Client: The target's only tryptophan sits in the site my 91-residue minibinder is modelled to cover. The target is a helix-turn-helix domain protein from unclassified Caudoviricetes.

Target sequence: MRFKLESIRSSWKMAKAISEPKPHHNKNPGKEDVLSALKSAPYGITIRDLMKKTGFVKGKVYRCINELVDHGVVIQKKRVGTSLFYFYIE

Starting binder: SEKDNLEKILKLIIKLIKKIMKGNFSKEEIIKILKTLKKLFAKVGFADAVDDAKDAIKDIEDGESPKDVLLTLLDILQDEEVIEKIFEKLS

The two are predicted to dock like this:
């Protein structure tokens, strides 16, 4: 079996793009708590710290972030060492 | 072998990606794939990914959209660099 890392990354990116956002989808109660936590961390915040600040499990934090992005909130990721930081872009 | 299990994980991740793109899947089919993926993650020692797969199964069983749960799981596994770790071990 021959696997290519870049091929898998490309396929995942395409799958996200095909699953276009539902702008009126409002399925994740507490997404505003996640947004508040992002806004309070101008240097970025990890998923682990978002979980701690909101009390939400990992999957819920991710669903909230995805819904915020679907609704037009700009959120960026940056890897620093082994840590991945999420940033709210005003 | 560990190499066999790592390759099976890659095959299942690719399969899930393809199912998302085609939209051709059932709740039962996805849960079956996730259970297999959880077992393989355990065999290769990816403890966080075991928990992530377990949580995804529970979310689907609790009535969350299988497509939304899969997209979330793939985001999580990408952030945890699961694919990169697999390629490193296979090299």
């Amino acid at each position: 079996m021959r696997f290519k890392l870049e091929s898998i990354r490309s396929s995942w990116k395409m799958a996200k793009a095909i699953s276009e956002p539902k702008p009126h989808h409002n399925k994740n109660p507490g997404k505003e708590d996640v947004l508040s936590a992002l806004k309070s961390a101008p240097y970025g915040i990890t998923i682990r710290d978002l979980m701690k600040k909101t009390g939400f499990v990992k999957g819920k934090v991710y669903r909230c972030i995805n819904e915020l992005v679907d609704h037009g909130v700009v959120i960026q990721k940056k890897r620093v060492g082994t840590s991945l930081f999420y940033f709210y872009i005003e | 072998s560990e190499k066999d299990n790592l390759e099976k994980i890659l095959k299942l991740i690719i399969k899930l990606i393809k199912k998302i793109m085609k939209g051709n899947f059932s709740k039962e089919e996805i849960i079956k794939i996730l259970k297999t993926l959880k077992k393989l993650f355990a065999k290769v020692g990816f403890a966080d990914a075991v928990d992530d797969a377990k949580d995804a199964i529970k979310d689907i069983e609790d009535g969350e959209s299988p497509k939304d749960v899969l997209l979330t799981l793939l985001d999580i596994l990408q952030d945890e660099e699961v694919i990169e770790k697999i390629f490193e071990k296979l090299s």

Consultant: Every gain, loss or tie we discuss, like every structure, is computed rather than measured. Each round mutates the best binder so far, called the parent.

Client: The first round makes L10Y, D52Y and Q78N. Binder L10 touches target F3, D52 forms a salt bridge with target K58, and Q78 rests on the tryptophan, W12. Might this variant bind more poorly?

Consultant: Yes, much poorer binding is expected. Y10 shifts to target K4 and I8, while Y52 and N78 hardly reach the target. The lost salt bridge and tryptophan packing may both contribute.

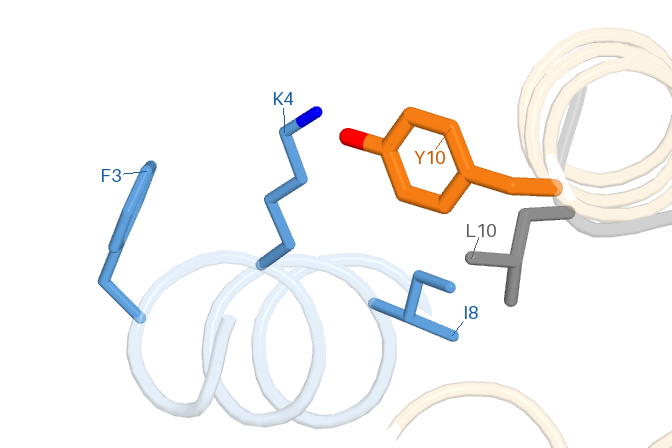
L10Y near target F3, K4 and I8, with the old side chain gray, the new one orange and target residues blue. In every panel, a dashed line is a polar contact in that particular model; the discussion ignores those that don't recur across predictions.

Client: Binder E7, L10 and F87 all touch target F3, and F87 also covers K4, L5 and I8. True or false: E7L, L10K and F87N weaken binding.

Consultant: False; predicted binding barely shifts, and the parent stays. L7 and N87 make little contact, but K10 lies against target L5 and I8, and binder K18 pairs with target E6. That rearrangement may compensate.

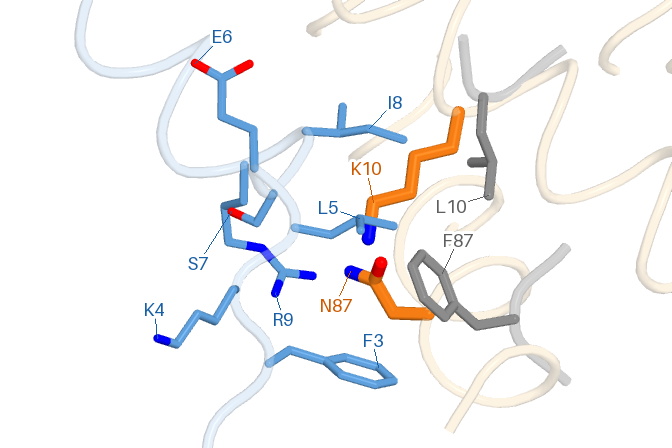
F87N and L10K beside target residues F3 through R9.

Client: Next come L10M, I14T and D79E. Binder L10 touches target F3, and I14 touches F3 and I8. D79 hydrogen bonds to target Y62 and Y86 and pairs with K77. Is this variant stronger than the parent?

Consultant: No, it is predicted to be far weaker. M10 still packs, but polar T14 only grazes its partners. E79 keeps the salt bridge and loses both tyrosine hydrogen bonds, suggesting that the acid's length matters here.

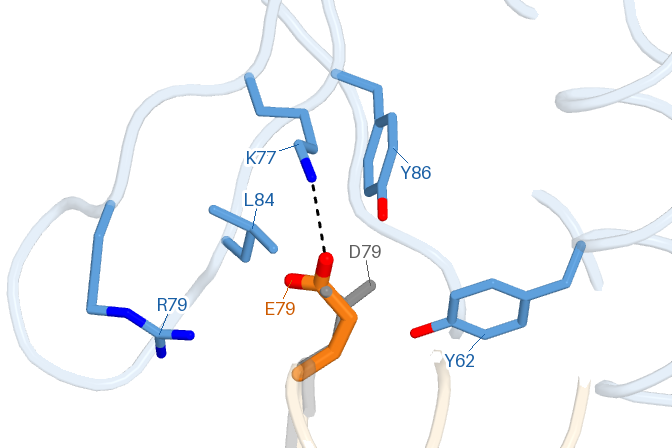
D79E among target Y62, K77, R79, L84 and Y86.

Client: Binder I17 sits against target S11 and W12, and I76 against target K58 and Y62. Do I17L and I76L leave binding unchanged?

Consultant: No, computed binding drops sharply. Both leucines keep the same partners, so the contacts don't explain it. Isoleucine branches closer to the backbone, which may fit better at one or both sites.

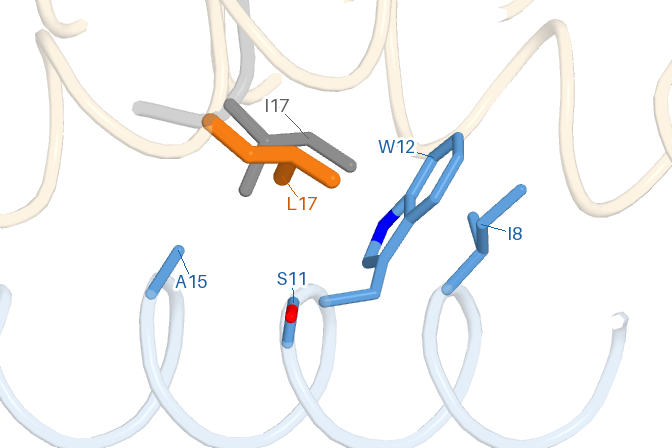
I17L beside target I8, S11, W12 and A15.

Client: What consequence do D79S and E84R have? Binder D79 has that polar network, and E84 touches target L5 and pairs with R9.

Consultant: Predicted binding becomes much weaker. S79 still hydrogen bonds to target Y62 but loses Y86 and K77, and R84 scarcely meets L5 or R9. Removing two acids that face basic residues is probably costly.

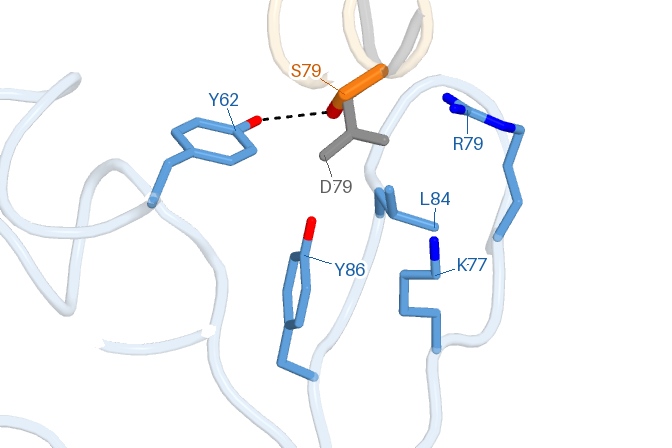
D79S with target Y62, K77, R79, L84 and Y86.

Client: Binder I14 contacts target F3 and I8, I76 contacts K58 and Y62, and E81 lies along target R79 in a salt bridge. Might I14V, I76M and E81D bind more poorly?

Consultant: Yes, poorer binding is expected. V14 and M76 keep their partners, while the shorter D81 retains the salt bridge without the packing. A less snug fit is plausible, though no mutation is isolated.

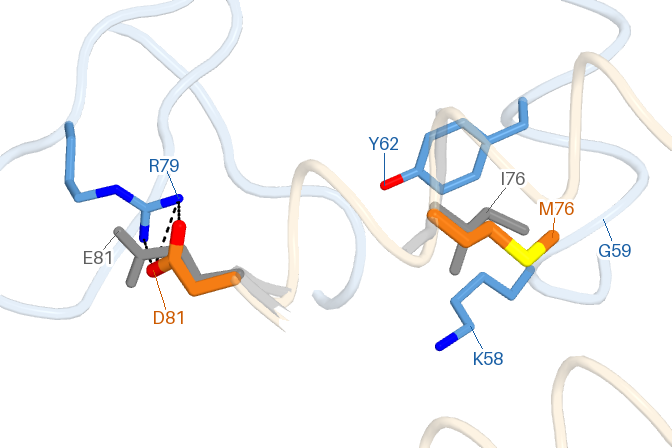
I76M and E81D near target K58, G59, Y62 and R79.

Client: Binder E7 touches target F3, D52 pairs with K58, and D68 grazes target K27. True or false: E7M, D52K and D68K weaken binding.

Consultant: True, and greatly, by prediction. No reliable bound arrangement emerges, so new contacts are unknown. Turning two acids into lysines beside target lysines probably causes repulsion.

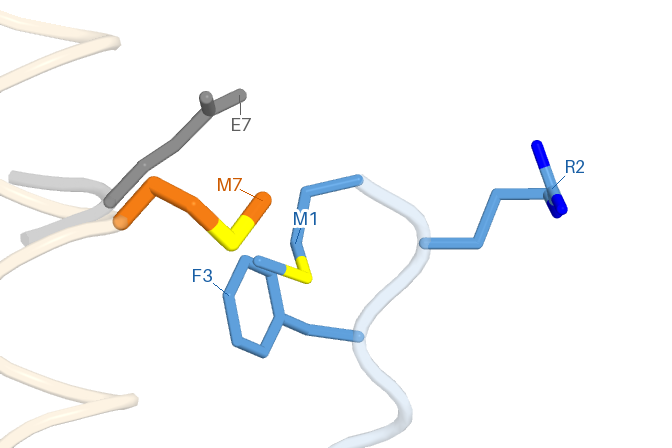
E7M, overlaid on the parent's pose, near target M1, R2 and F3.

Client: Now D52E, E64W and Q78K. Binder D52 and E64 pair with target K58 and K27 respectively, and Q78 rests on W12. Is this a stronger binder than the parent?

Consultant: No, it is modelled as far weaker. E52 keeps its salt bridge, but W64 cannot form one. K78 still touches target W12 while bringing positive charge close to K77. Both charge changes seem ill suited to this basic surface.

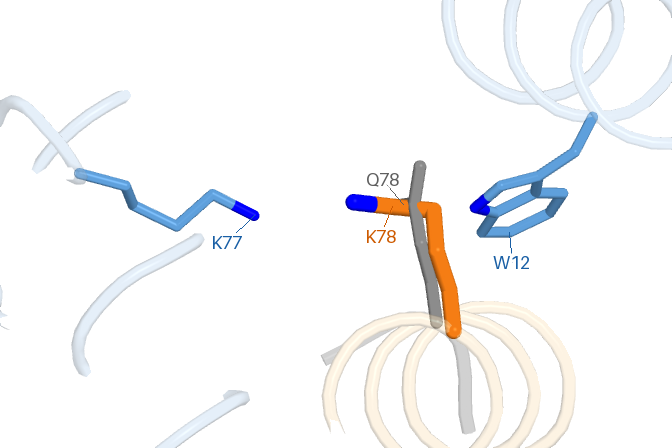
Q78K beside target W12 and K77.

Client: Do L10Y, Q78I and E81A leave binding unchanged? The original residues touch target F3, W12 and R79, respectively.

Consultant: No, predicted binding goes down. Y10 moves to target I8, I78 stays on W12, and A81 has no lasting contact. Losing the salt bridge to R79 is a likely contributor.

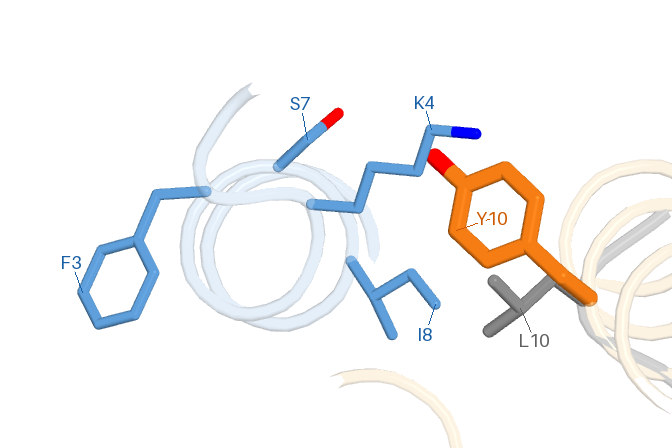
L10Y with target F3, K4, S7 and I8.

Client: What follows from Q78V and F87Y? Binder Q78 leans on target W12, and F87 on target F3, K4, L5 and I8.

Consultant: Computed binding is about the same, so neither is kept. V78 still meets W12, and Y87 hydrogen bonds to the target backbone at F3 and L5. Those bonds may only repay the cost of taking polar groups out of water.

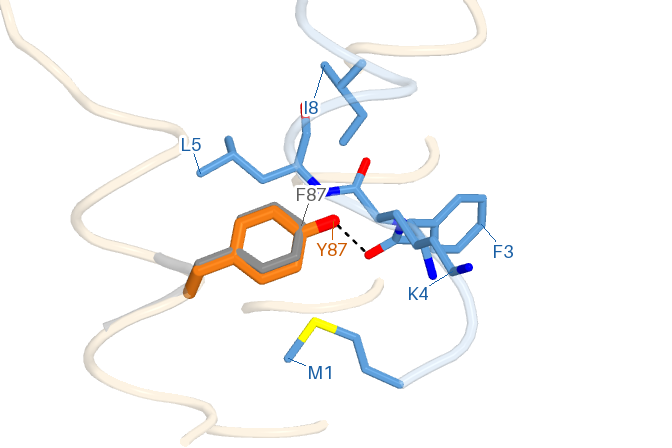
F87Y among target M1, F3, K4, L5 and I8.

Client: Binder L74 touches target W12, I76 touches K58 and Y62, and E80 pairs with K58. Might L74F, I76V and E80D be expected to bind more poorly?

Consultant: Yes, binding should be poorer in the model. All three keep their partners, leaving the cause unclear. Still, leucine, methionine and valine at binder position 76 have each accompanied a loss, which hints at a preference for isoleucine's shape.

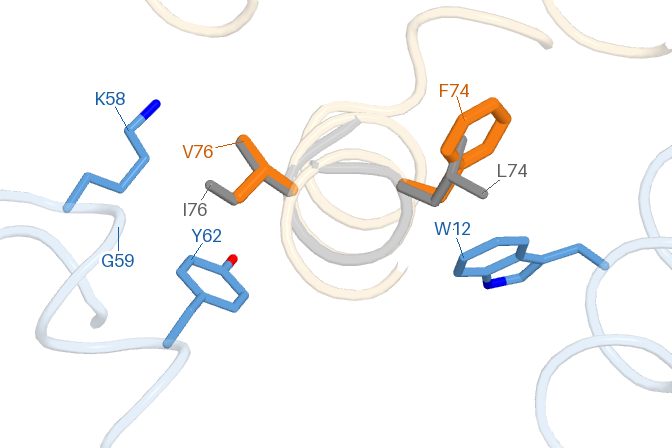
I76V and L74F near target W12, K58, G59 and Y62.

Client: Binder I17 meets target S11 and W12, D52 pairs with K58, and F87 covers the target's N-terminal stretch. True or false: I17F, D52Q and F87L make a weaker binder.

Consultant: True, predicted binding weakens. F17 adds target I8, Q52 gives up the salt bridge, and L87 keeps only target F3 and L5. The missing charge or the bulkier ring could be responsible.

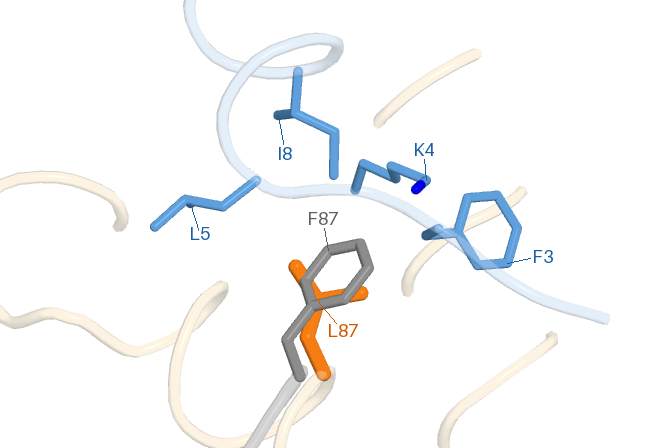
F87L beside target F3, K4, L5 and I8.

Client: Binder K67 touches target S19, and T72 sits against target G59 and Y62. Is the variant with K67R and T72A stronger than the parent?

Consultant: Yes, it is predicted to be stronger and becomes the parent. R67 only brushes target S19 and E20, A72 keeps Y62, and binder E64 gains a salt bridge to target R63. Small, helix-favoring alanine may let the binder's fourth helix settle better, though the credit cannot be divided.

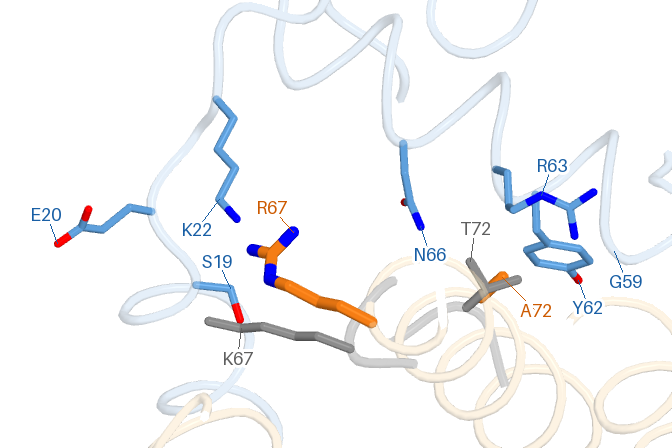
T72A and K67R near target S19, E20, G59, Y62 and R63.

Client: Binder S65, in a loop, has no stable target contact, and V69 just reaches target R63. Do S65R and V69F leave binding unchanged?

Consultant: No, expected binding falls steeply, and the binder cannot be placed reliably. Added positive charge near a basic surface, or crowding by phenylalanine, might be the cause.

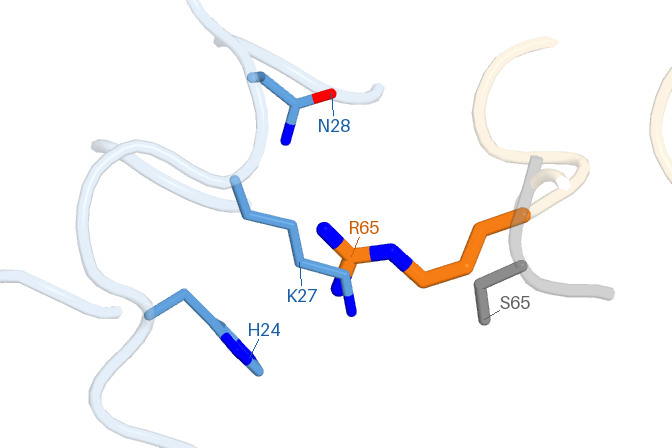
S65R, overlaid on the parent's pose, near target H24, K27 and N28.

Client: In this parent, L71 skims target S19 and N66, and F87 still covers the N-terminal stretch. What effect do L71K and F87L have?

Consultant: Essentially none on predicted binding, so the parent stands. K71 reaches target W12, while L87 again holds only F3 and L5. Either the changes offset each other or the ring at position 87 is dispensable, as the round with F87N also suggests.

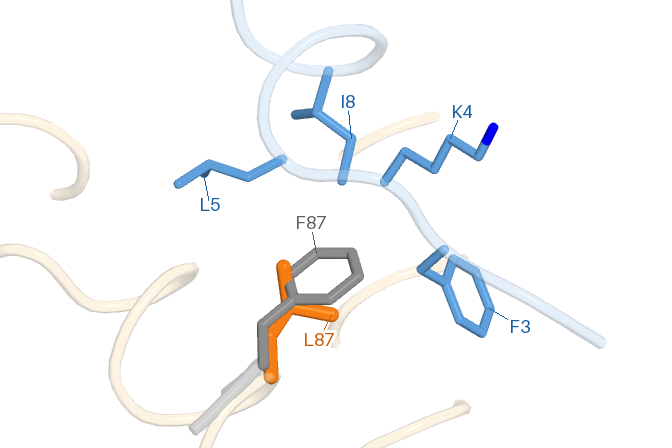
F87L against target F3, K4, L5 and I8.

Client: Binder E7 touches target F3, and L74 lies on W12. Might E7D with L74R bind more poorly?

Consultant: Yes, far poorer binding is expected, with no trustworthy complex to inspect. Position 7 has changed before without a net penalty, so I suspect the arginine, which puts a charge where leucine covered the tryptophan, near target K16.

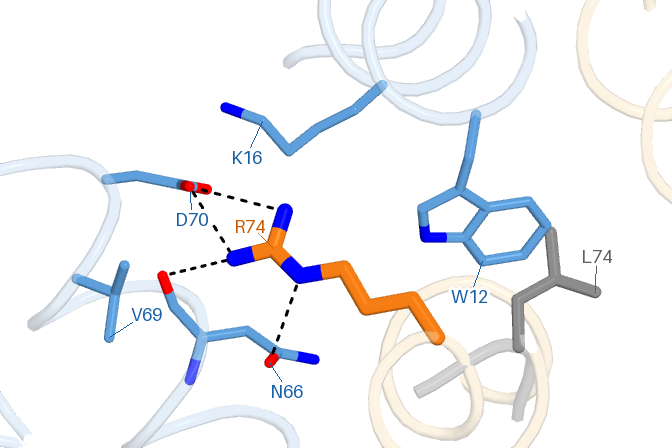
L74R with target W12, K16, N66, V69 and D70.

Client: Binder M21 touches target M14, A15 and I18, L71 skims S19 and N66, and Q78 rests on W12. True or false: M21A, L71I and Q78E weaken binding.

Consultant: False; predicted binding strengthens, and this becomes the parent. A21 keeps target A15 and I18, binder I71 and I20 now meet W12, and E78 pairs with target K77. More hydrophobic cover for the tryptophan and another complementary charge could both help.

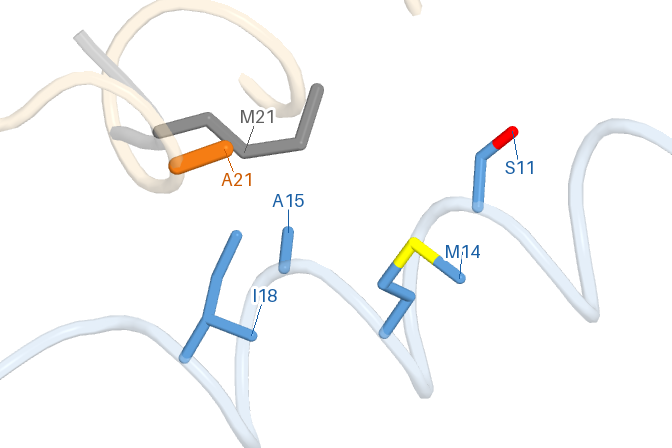
M21A beside target S11, M14, A15 and I18.

Client: Binder K11 touches target F3, and I14 touches F3 and I8. Do K11S and I14M give a stronger binder than the parent?

Consultant: No, an equivalent one by prediction, and neither is carried forward. S11 still touches F3, and the methionine keeps both partners while adding target S11. Unlike the smaller threonine and valine, it may supply enough hydrophobic bulk.

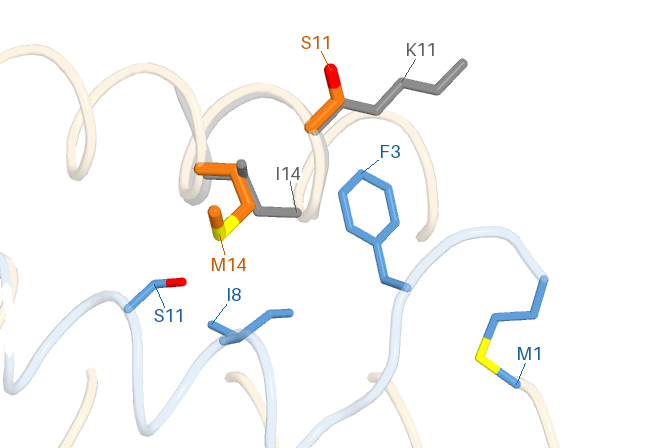
I14M and K11S near target M1, F3, I8 and S11.

Client: With binder K11 on target F3 and I20 on W12, do K11S and I20V leave binding unchanged?

Consultant: Yes, computed binding is much the same, and the parent stays. Binder S11 barely reaches F3, while V20 holds on to W12. The lysine's contact probably contributes little.

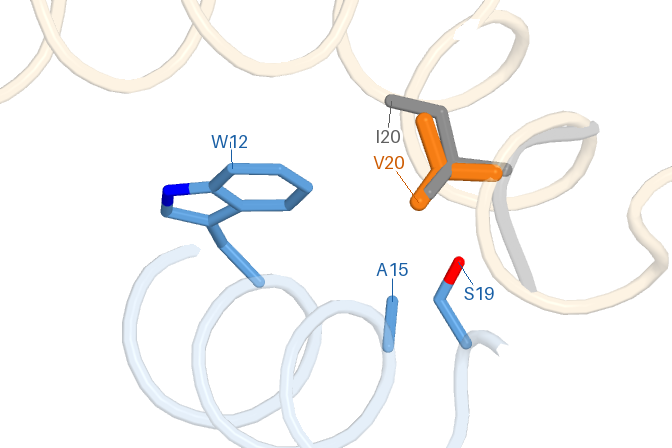
I20V beside target W12, A15 and S19.

Client: Which design is best overall?

Consultant: The one carrying M21A, K67R, L71I, T72A and Q78E. It is predicted to bind far better than the start, with a confidently modelled interface.

Final binder: SEKDNLEKILKLIIKLIKKIAKGNFSKEEIIKILKTLKKLFAKVGFADAVDDAKDAIKDIEDGESPRDVLIALLDILEDEEVIEKIFEKLS

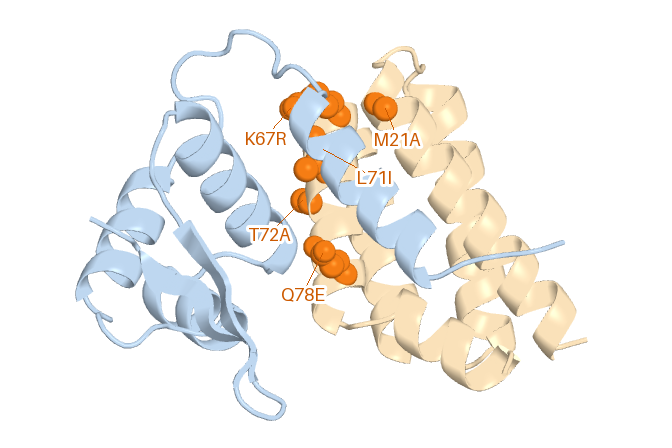
The final complex, with the target pale blue, the binder pale orange and side chains that differ from the start as orange spheres.

Client: So what does this target want from a binder?

Consultant: The predictions favor hydrophobic packing bordered by acids, though mutations came in groups, so individual roles are inferred. Binder I17, I20, I71 and L74 give target W12 an aliphatic cover, I14 meets target F3 and I8, and I76 and the small A72 sit against target Y62.

They also favor an acid opposite the target's basic side chains: binder D52 and E80 for K58, D59 and E64 for R63, D68 for K27, D75 for K16, E78 and D79 for K77, E81 for R79, and E84 for R9. At binder position 79, only aspartate among the residues tried hydrogen bonds to both target tyrosines.

Binder positions 11 and 87 look forgiving. The predictions argue against removing or reversing the acids, putting a charge at 74, or adding bulk at 69 together with positive charge at 65. Even conservative replacements for I17 and I76 deserve caution, since keeping the same neighbors need not preserve the fit.